Fitting a nanobody to a VOC domain-containing protein

The site on this VOC domain-containing protein posed a mixed chemical problem. Its strands and loops presented aromatic rings among acidic side chains, so a binder had to cover hydrophobic surface while leaving the carboxylates either solvated or paired.

Target sequence: MDLFAGIPVTDLSRSAAWFDKLLGEVATFDPNDTERVWTLTDHAYVYAVVAPDDAGHGRATLFVDNLDEFLEAAAGRGVEPESSETYDNGVRKTIFRDPDGNEVGIGGGPTPENS

Starting nanobody: EVQLVESGGGLVQPGGSLTLSCAASGSDSRIIAAAWYRQAPGKKRELVAGITFDGRTNYMDSVKGRFTISRDNAKNSVYLQMNSLRAEDTAVYYCAALVSLYGASGYWGQGTLVTVSS

Predicted complex (target, then binder):
């Protein structure tokens, strides 16, 4: 089973630049002039697609193995989260907001350096 | 380990037809999305046609109605059917694809020459 998560945007160039900063050096592909695909795994992909009527209403959450490393790398590329939460079970989630207002959450397990 | 191999190019008269093929090598590799590009001498490489993971297709304006991109997952291949060829279609045609094999990466073929000449 493969997952392709579509994120509706208004301007592909602007949004692709933002996603490149968020996701870093992953394989990408432009099948046309209105879409870009980013590879997450062999079976999981996110794509930006020009769909002005839906732009800003997208929501996706990606869980990563090392959230701190992800956040540090994204900040180094110029993208920082809008907010972050730690849930009662120690799971952490950060919220990034793309240029159109779509929500992209990056979550992970508890910080290894607790007490 | 993955290679994209184009075939089907050649010399054809105006109004003629050609079918280009692009096959991905590698056991268990899968083409996720693909596009055909072309480059004429002295010009920039341009996107001719693309096909998404779910089979949606797009074409440059000058080839709409004449060219058809398609895919065959069983053969792990992508095709470009070119009809009503014109002299301005003369170019080296390149297959580009996102291919999954223990991860996914973008690949380019070596190119196949299409010459449309009377």
């Amino acid at each position: 089973m493969d997952l392709f998560a579509g994120i509706p945007v208004t301007d592909l160039s602007r949004s692709a630049a933002w996603f490149d900063k968020l996701l870093g050096e992953v394989a990408t592909f432009d099948p046309n002039d209105t879409e870009r695909v980013w590879t997450l795994t062999d079976h999981a992909y996110v794509y930006a697609v020009v769909a002005p009527d839906d732009a800003g209403h997208g929501r996706a959450t990606l869980f990563v193995d090392n959230l701190d490393e992800f956040l540090e790398a994204a900040a180094g590329r110029g993208v920082e989260p809008e907010s972050s939460e730690t849930y009662d079970n120690g799971v952490r989630k950060t919220i990034f907001r793309d240029p159109d207002g779509n929500e992209v959450g990056i979550g992970g397990g508890p910080t290894p350096e607790n007490s | 380990e993955v290679q994209l191999v184009e075939s089907g190019g050649g010399l054809v008269q105006p109004g003629g037809s050609l079918t280009l093929s692009c096959a991905a090598s590698g056991s268990d590799s899968r083409i996720i999305a693909a596009a055909w590009y072309r480059q004429a001498p002295g010009k920039k490489r341009e996107l001719v046609a693309g096909i998404t993971f779910d089979g949606r297709t797009n074409y440059m304006d000058s080839v709409k109605g004449r060219f058809t991109i398609s895919r065959d997952n069983a053969k792990n291949s992508v095709y470009l059917q070119m009809n009503s060829l014109r002299a301005e279609d003369t170019a080296v045609y390149y297959c580009a694809a996102l291919v999954s094999l223990y991860g996914a990466s973008g690949y380019w073929g070596q190119g196949t020459l299409v010459t449309v000449s009377s």

All structures and binding effects here were computed, not measured. Numbering runs sequentially along each chain, with no antibody scheme. Every substitution was in the nanobody, and each mutant was compared with the parent sequence, meaning the best design up to that point.

With A33I, predicted binding deteriorated relative to the starting sequence. In CDR1, A33 had rested against target F29, and the mutant could not be placed reliably. A branched side chain may have been awkward beside that ring.

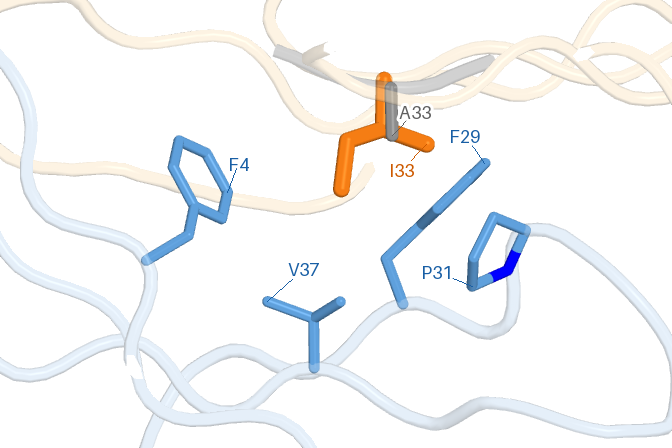
A33I near target F4, F29, P31 and V37, with the old side chain gray, the new one orange and target residues blue. Each close-up shows one of several predicted models, with close polar atoms joined by dashes; some don't hold up in repeat predictions, and the text doesn't count them.

The A34V form was predicted to grip the target less tightly. Binder A34, also in CDR1, had only grazed target F29 and P31. Valine gave no dependable binding geometry, so the cause stayed unclear.

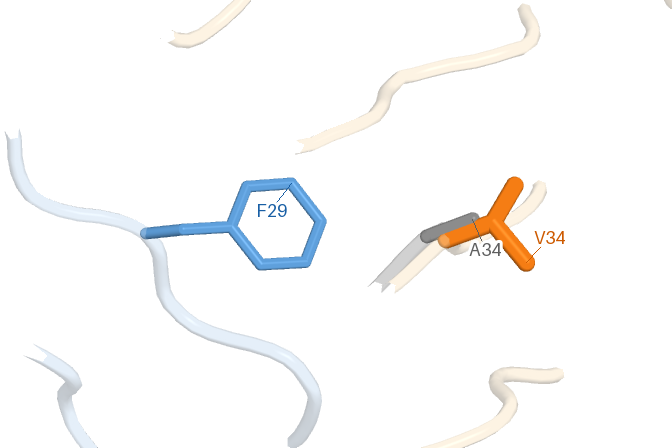
A34V shown with target F29.

N58S outperformed the parent sequence in predicted binding and was carried forward. The CDR2 asparagine had packed against target N32 and hydrogen-bonded to it, whereas serine just brushed that residue and P31. These contacts did not explain the gain, although a hydrogen bond need not repay the cost of desolvating its partners.

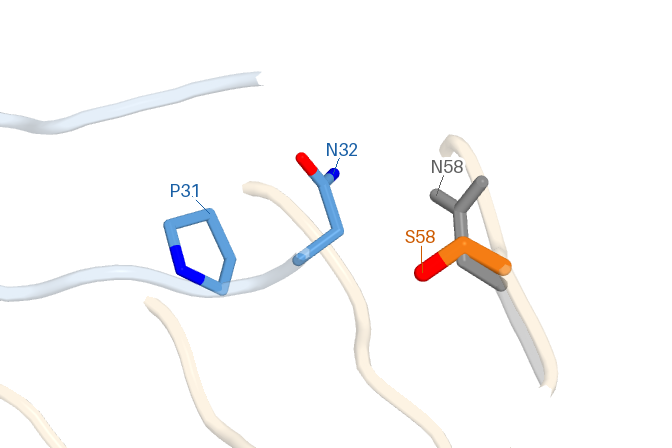
N58S beside target P31 and N32.

R30H/G50N was probably a much worse binder, by the calculation, and had no reliable placement. In CDR1, R30 had formed a salt bridge with target D2 and a hydrogen bond to the target's D42 backbone, while G50 in CDR2 had skimmed target P31. Lost charge, added bulk or both could have been responsible.

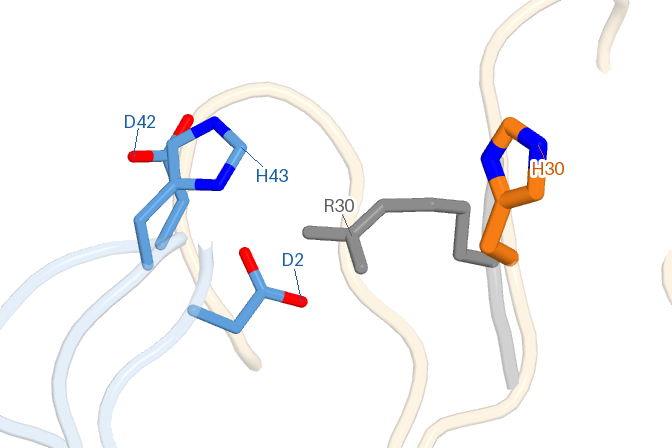
R30H laid onto the earlier design's pose, near target D2, D42 and H43.

When S58G was modeled, it appeared to leave binding about the same, and serine stayed. Glycine gave up the light touches on target P31 and N32, while binder A35 settled against target F29. The serine side chain therefore seemed to contribute little.

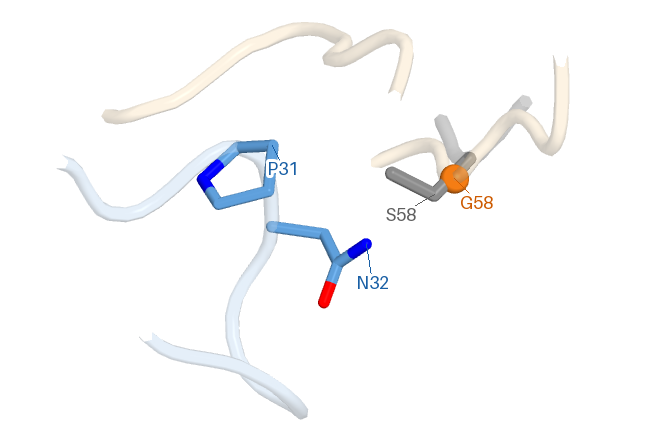
S58G beside target P31 and N32.

With F53V/R56S, predicted binding deteriorated sharply, and no trustworthy complex emerged. In CDR2, F53 had lain against target F4 and Y47, and R56 had paired with target E35. The mutant removed an aromatic ring and a positive charge together, so their costs could not be separated.

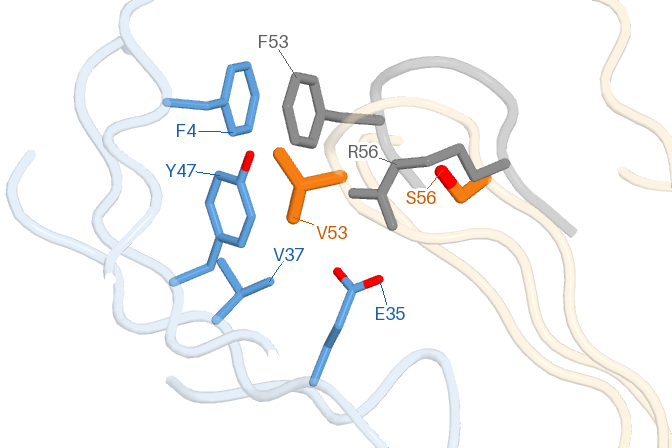
F53V/R56S laid onto the earlier design's pose, near target F4, E35, V37 and Y47.

The A96M form was expected to grip far less tightly. At the base of CDR3, A96 had set its methyl group against target F29. The methionine mutant could not be positioned with confidence, suggesting too little room for a long side chain.

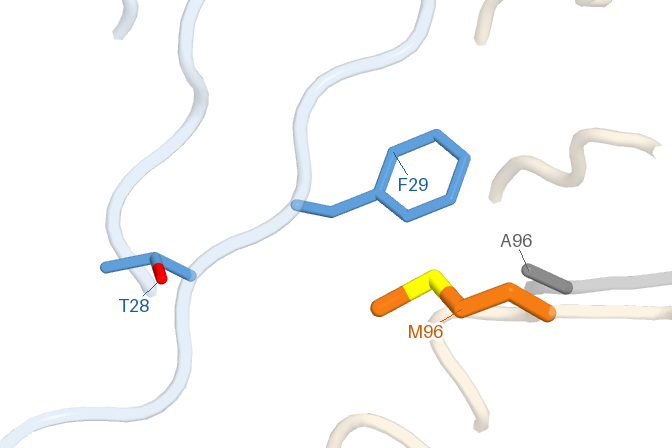
A96M beside target T28 and F29.

A33I, assessed again with S58 now present, underperformed the parent sequence in the prediction. This time isoleucine was seen to keep alanine's contact with target F29 and add P31 and V37, while binder A35 also met target F29. More hydrophobic contact evidently did not ensure a better fit.

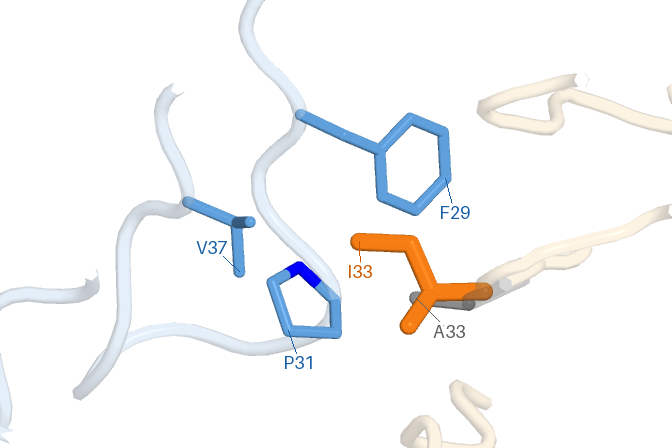
A33I among target F29, P31 and V37.

L98P/Y102S was computed to be, in all likelihood, a much worse binder, with no convincing placement. In CDR3, L98 had bridged target F29, V37 and Y45, while Y102 had grazed target D42. Proline could have removed that packing and distorted the loop, though neither substitution was tested alone.

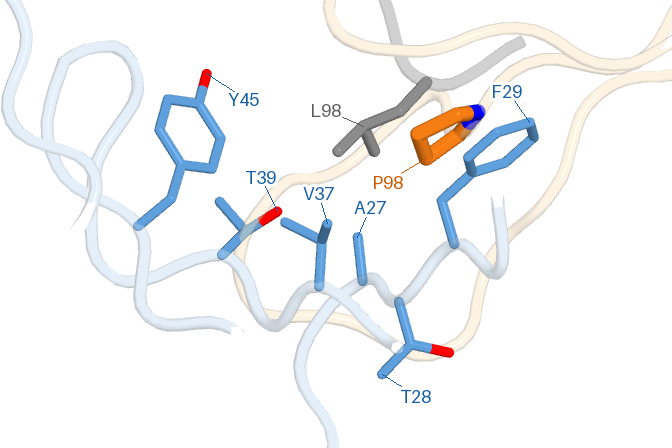
L98P laid onto the earlier design's pose, with target residues including F29, V37 and Y45.

In the model, S58N/A96I appeared to impair binding severely and left the complex uncertain. It restored the less favored asparagine near target N32 and enlarged the alanine that had met target F29. Crowding at binder position 96 would agree with A96M, but the reversion may have contributed.

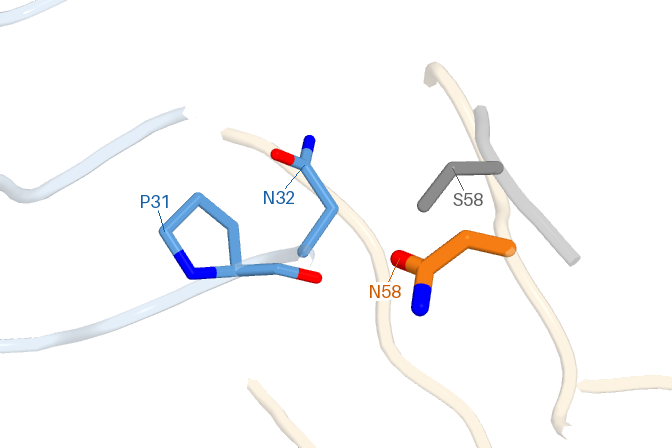
S58N beside target P31 and N32.

With G50V, predicted binding fell far below that of the parent sequence, and no dependable pose was found. Binder G50 had lightly touched target P31, so having no side chain probably allowed that target loop to approach.

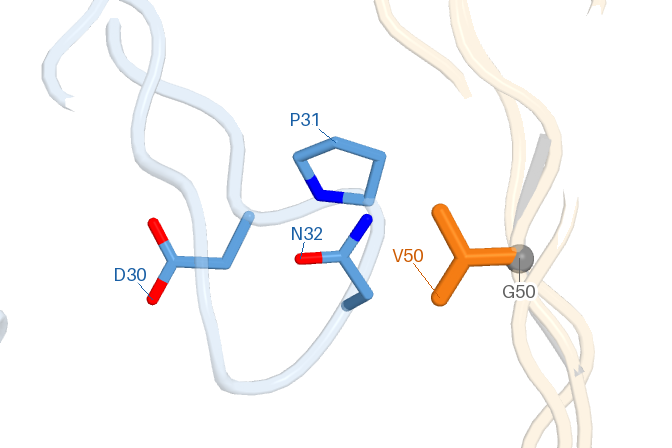
G50V laid onto the earlier design's pose, near target D30, P31 and N32.

The A35F form was predicted to hold the target much less tightly. In CDR1, A35 had sat just within reach of target F29 and P31. The mutant had no credible placement, perhaps because its new ring needed the space those residues occupied.

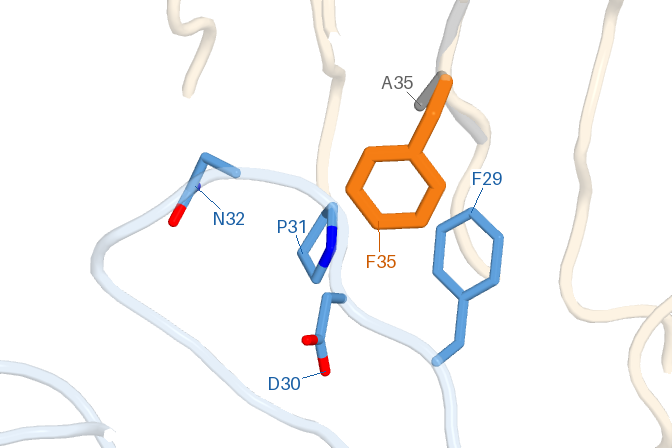
A35F laid onto the earlier design's pose, near target F29, D30, P31 and N32.

A33D outperformed the parent sequence in computed binding and was kept alongside N58S. Aspartate retained the contact with target F29 and added P31. Binder A35 also gained packing against target F29, while binder A104 lost target Y45. Isoleucine had made similar gains in contact, and aspartate showed no polar partner, so the contacts left this preference unexplained.

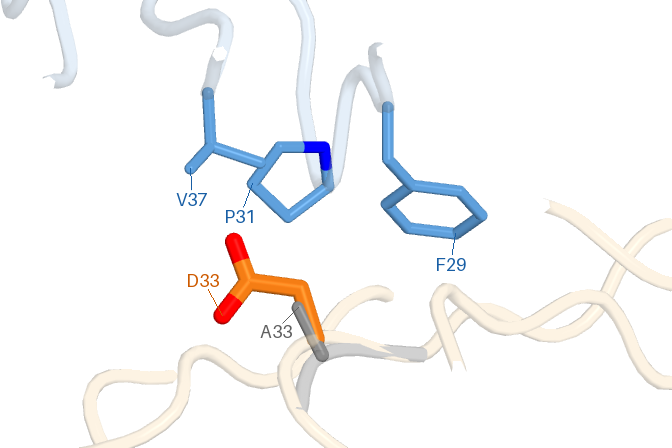
A33D among target F29, P31 and V37.

I51Y was probably a worse binder, according to the model. Either residue at this CDR2 position only brushed target P31, but binder A35 lost its packing against target F29, hinting at an indirect shift in the binding face.

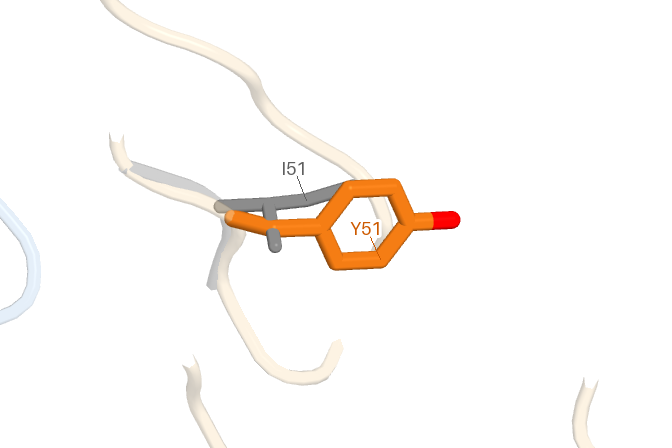
I51Y, with no target residue close enough to be drawn.

Modeling I32L suggested greatly impaired binding. Leucine at this CDR1 position met target F4 and Y45 as isoleucine had, while packing between binder A35 and target F29 disappeared. Side-chain branching may have mattered, but the contacts hardly accounted for so large a drop, especially as binder L98 gained target T39.

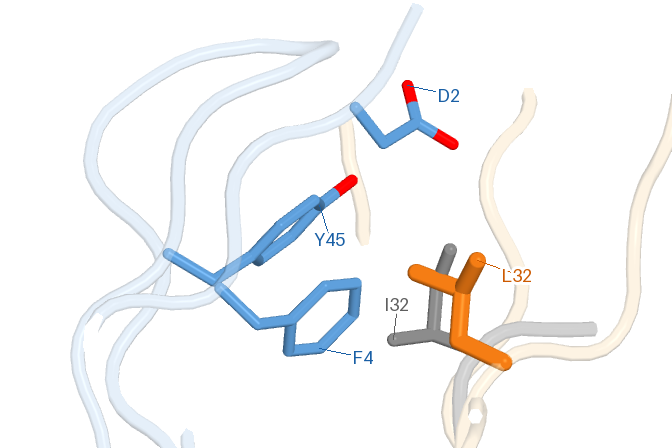
I32L near target D2, F4 and Y45.

With R30H alone, predicted binding deteriorated. Arginine's salt bridge to target D2 and hydrogen bond to the target's D42 backbone vanished, and histidine made no lasting contact. Shorter and mostly neutral, it was presumably a poor match for this acidic patch.

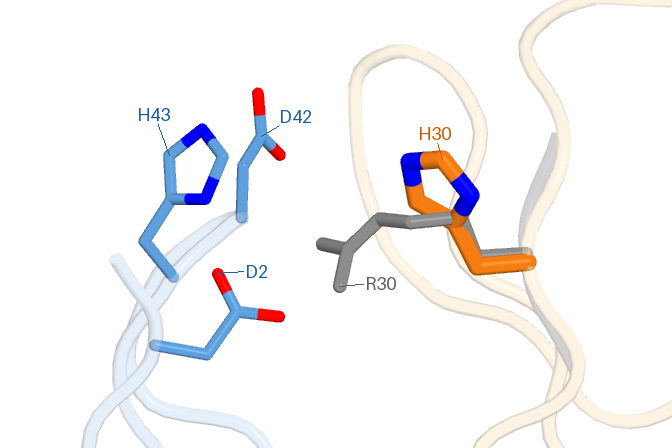
R30H near target D2, D42 and H43.

The F53V/A104I form was expected to grip far less tightly and could not be placed reliably. Binder F53 had covered target F4 and Y47, and A104 in CDR3 had rested on target T39. Both mutants containing F53V fared badly, which suggested a need for the ring without isolating it.

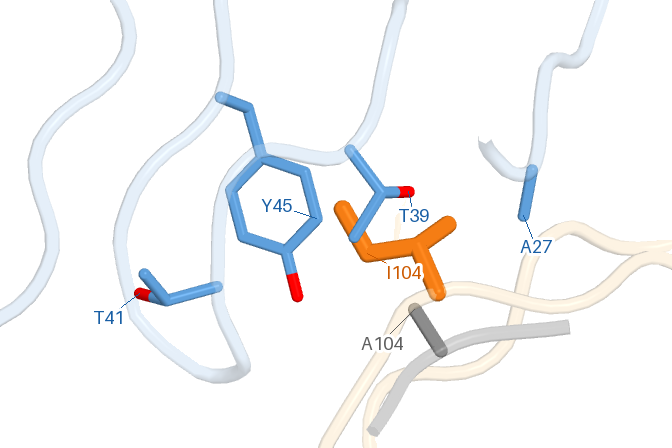
A104I laid onto the earlier design's pose, near target A27, T39, T41 and Y45.

L101G/Y102S outperformed the parent sequence in predicted binding, and both substitutions were kept. In CDR3, L101 had lacked a steady partner, whereas the G101 backbone hydrogen-bonded to target D42, and S102 gave up tyrosine's light touch there. Binder G103 lost its own bond to that aspartate, and binder A104 left target T39. Meanwhile, binder S105 gained packing against target A27 and a hydrogen bond to the target's T28 backbone. The smaller residues may together have let the loop resettle.

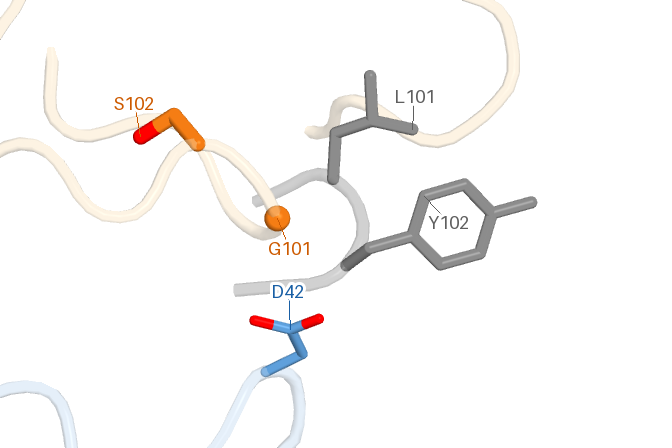
L101G/Y102S beside target D42.

G50A/S105R was predicted to be a much worse binder, with no secure pose. It added a methyl group near target P31 and replaced the serine that had nestled against target A27 and T28. Crowding at either spot, or loss of the serine's hydrogen bond, was plausible.

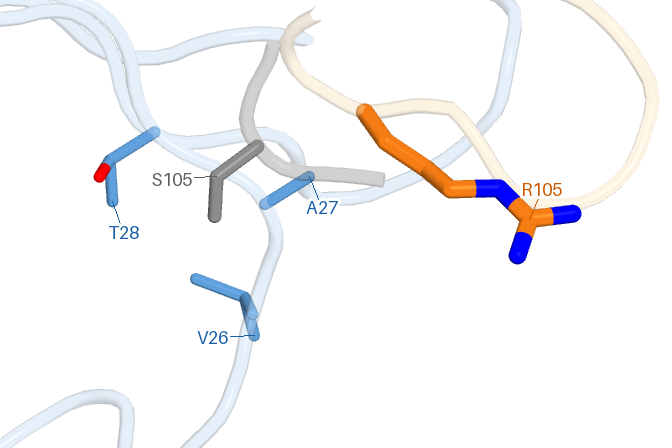
S105R laid onto the earlier design's pose, near target V26, A27 and T28.

The best design overall was A33D/N58S/L101G/Y102S, whose predicted binding was far better than that of the starting nanobody.

Final sequence: EVQLVESGGGLVQPGGSLTLSCAASGSDSRIIDAAWYRQAPGKKRELVAGITFDGRTSYMDSVKGRFTISRDNAKNSVYLQMNSLRAEDTAVYYCAALVSGSGASGYWGQGTLVTVSS

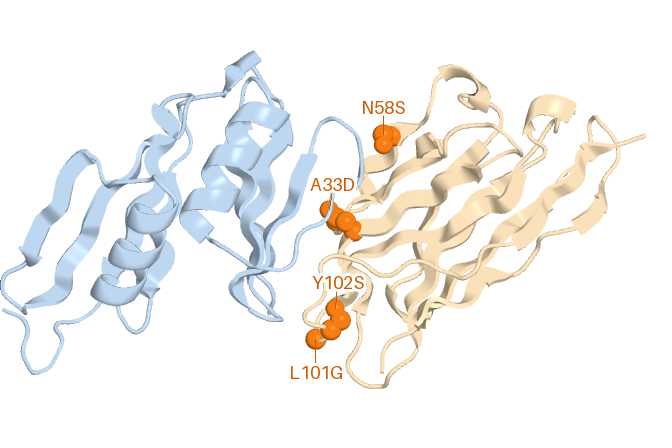
The final complex, with the target pale blue, the binder pale orange and side chains that differ from the start as orange spheres.

Overall, the predictions favored hydrophobic cover for the target's F4, F29, V37, Y45 and Y47, supplied by binder I32, F53 and L98, with isoleucine strongly preferred to leucine at 32. Long, positive side chains at binder 30 and 56 paired with target D2 and E35, while binder T52 and L47 lay against target P31 and N32. The preferred binder also had aspartate at 33, serine or glycine at 58, and a G101/S102 loop in which G101 and S105 supplied hydrogen bonds.

Around target F29 and P31, the predictions favored keeping the binder small, with alanine at 34, 35 and 96 and glycine at 50. They argued against adding bulk there, against isoleucine at 33 or tyrosine at 51, and against giving up R30. Replacing binder F53, R56, L98 or S105 also looked risky, though that evidence came only from double mutants.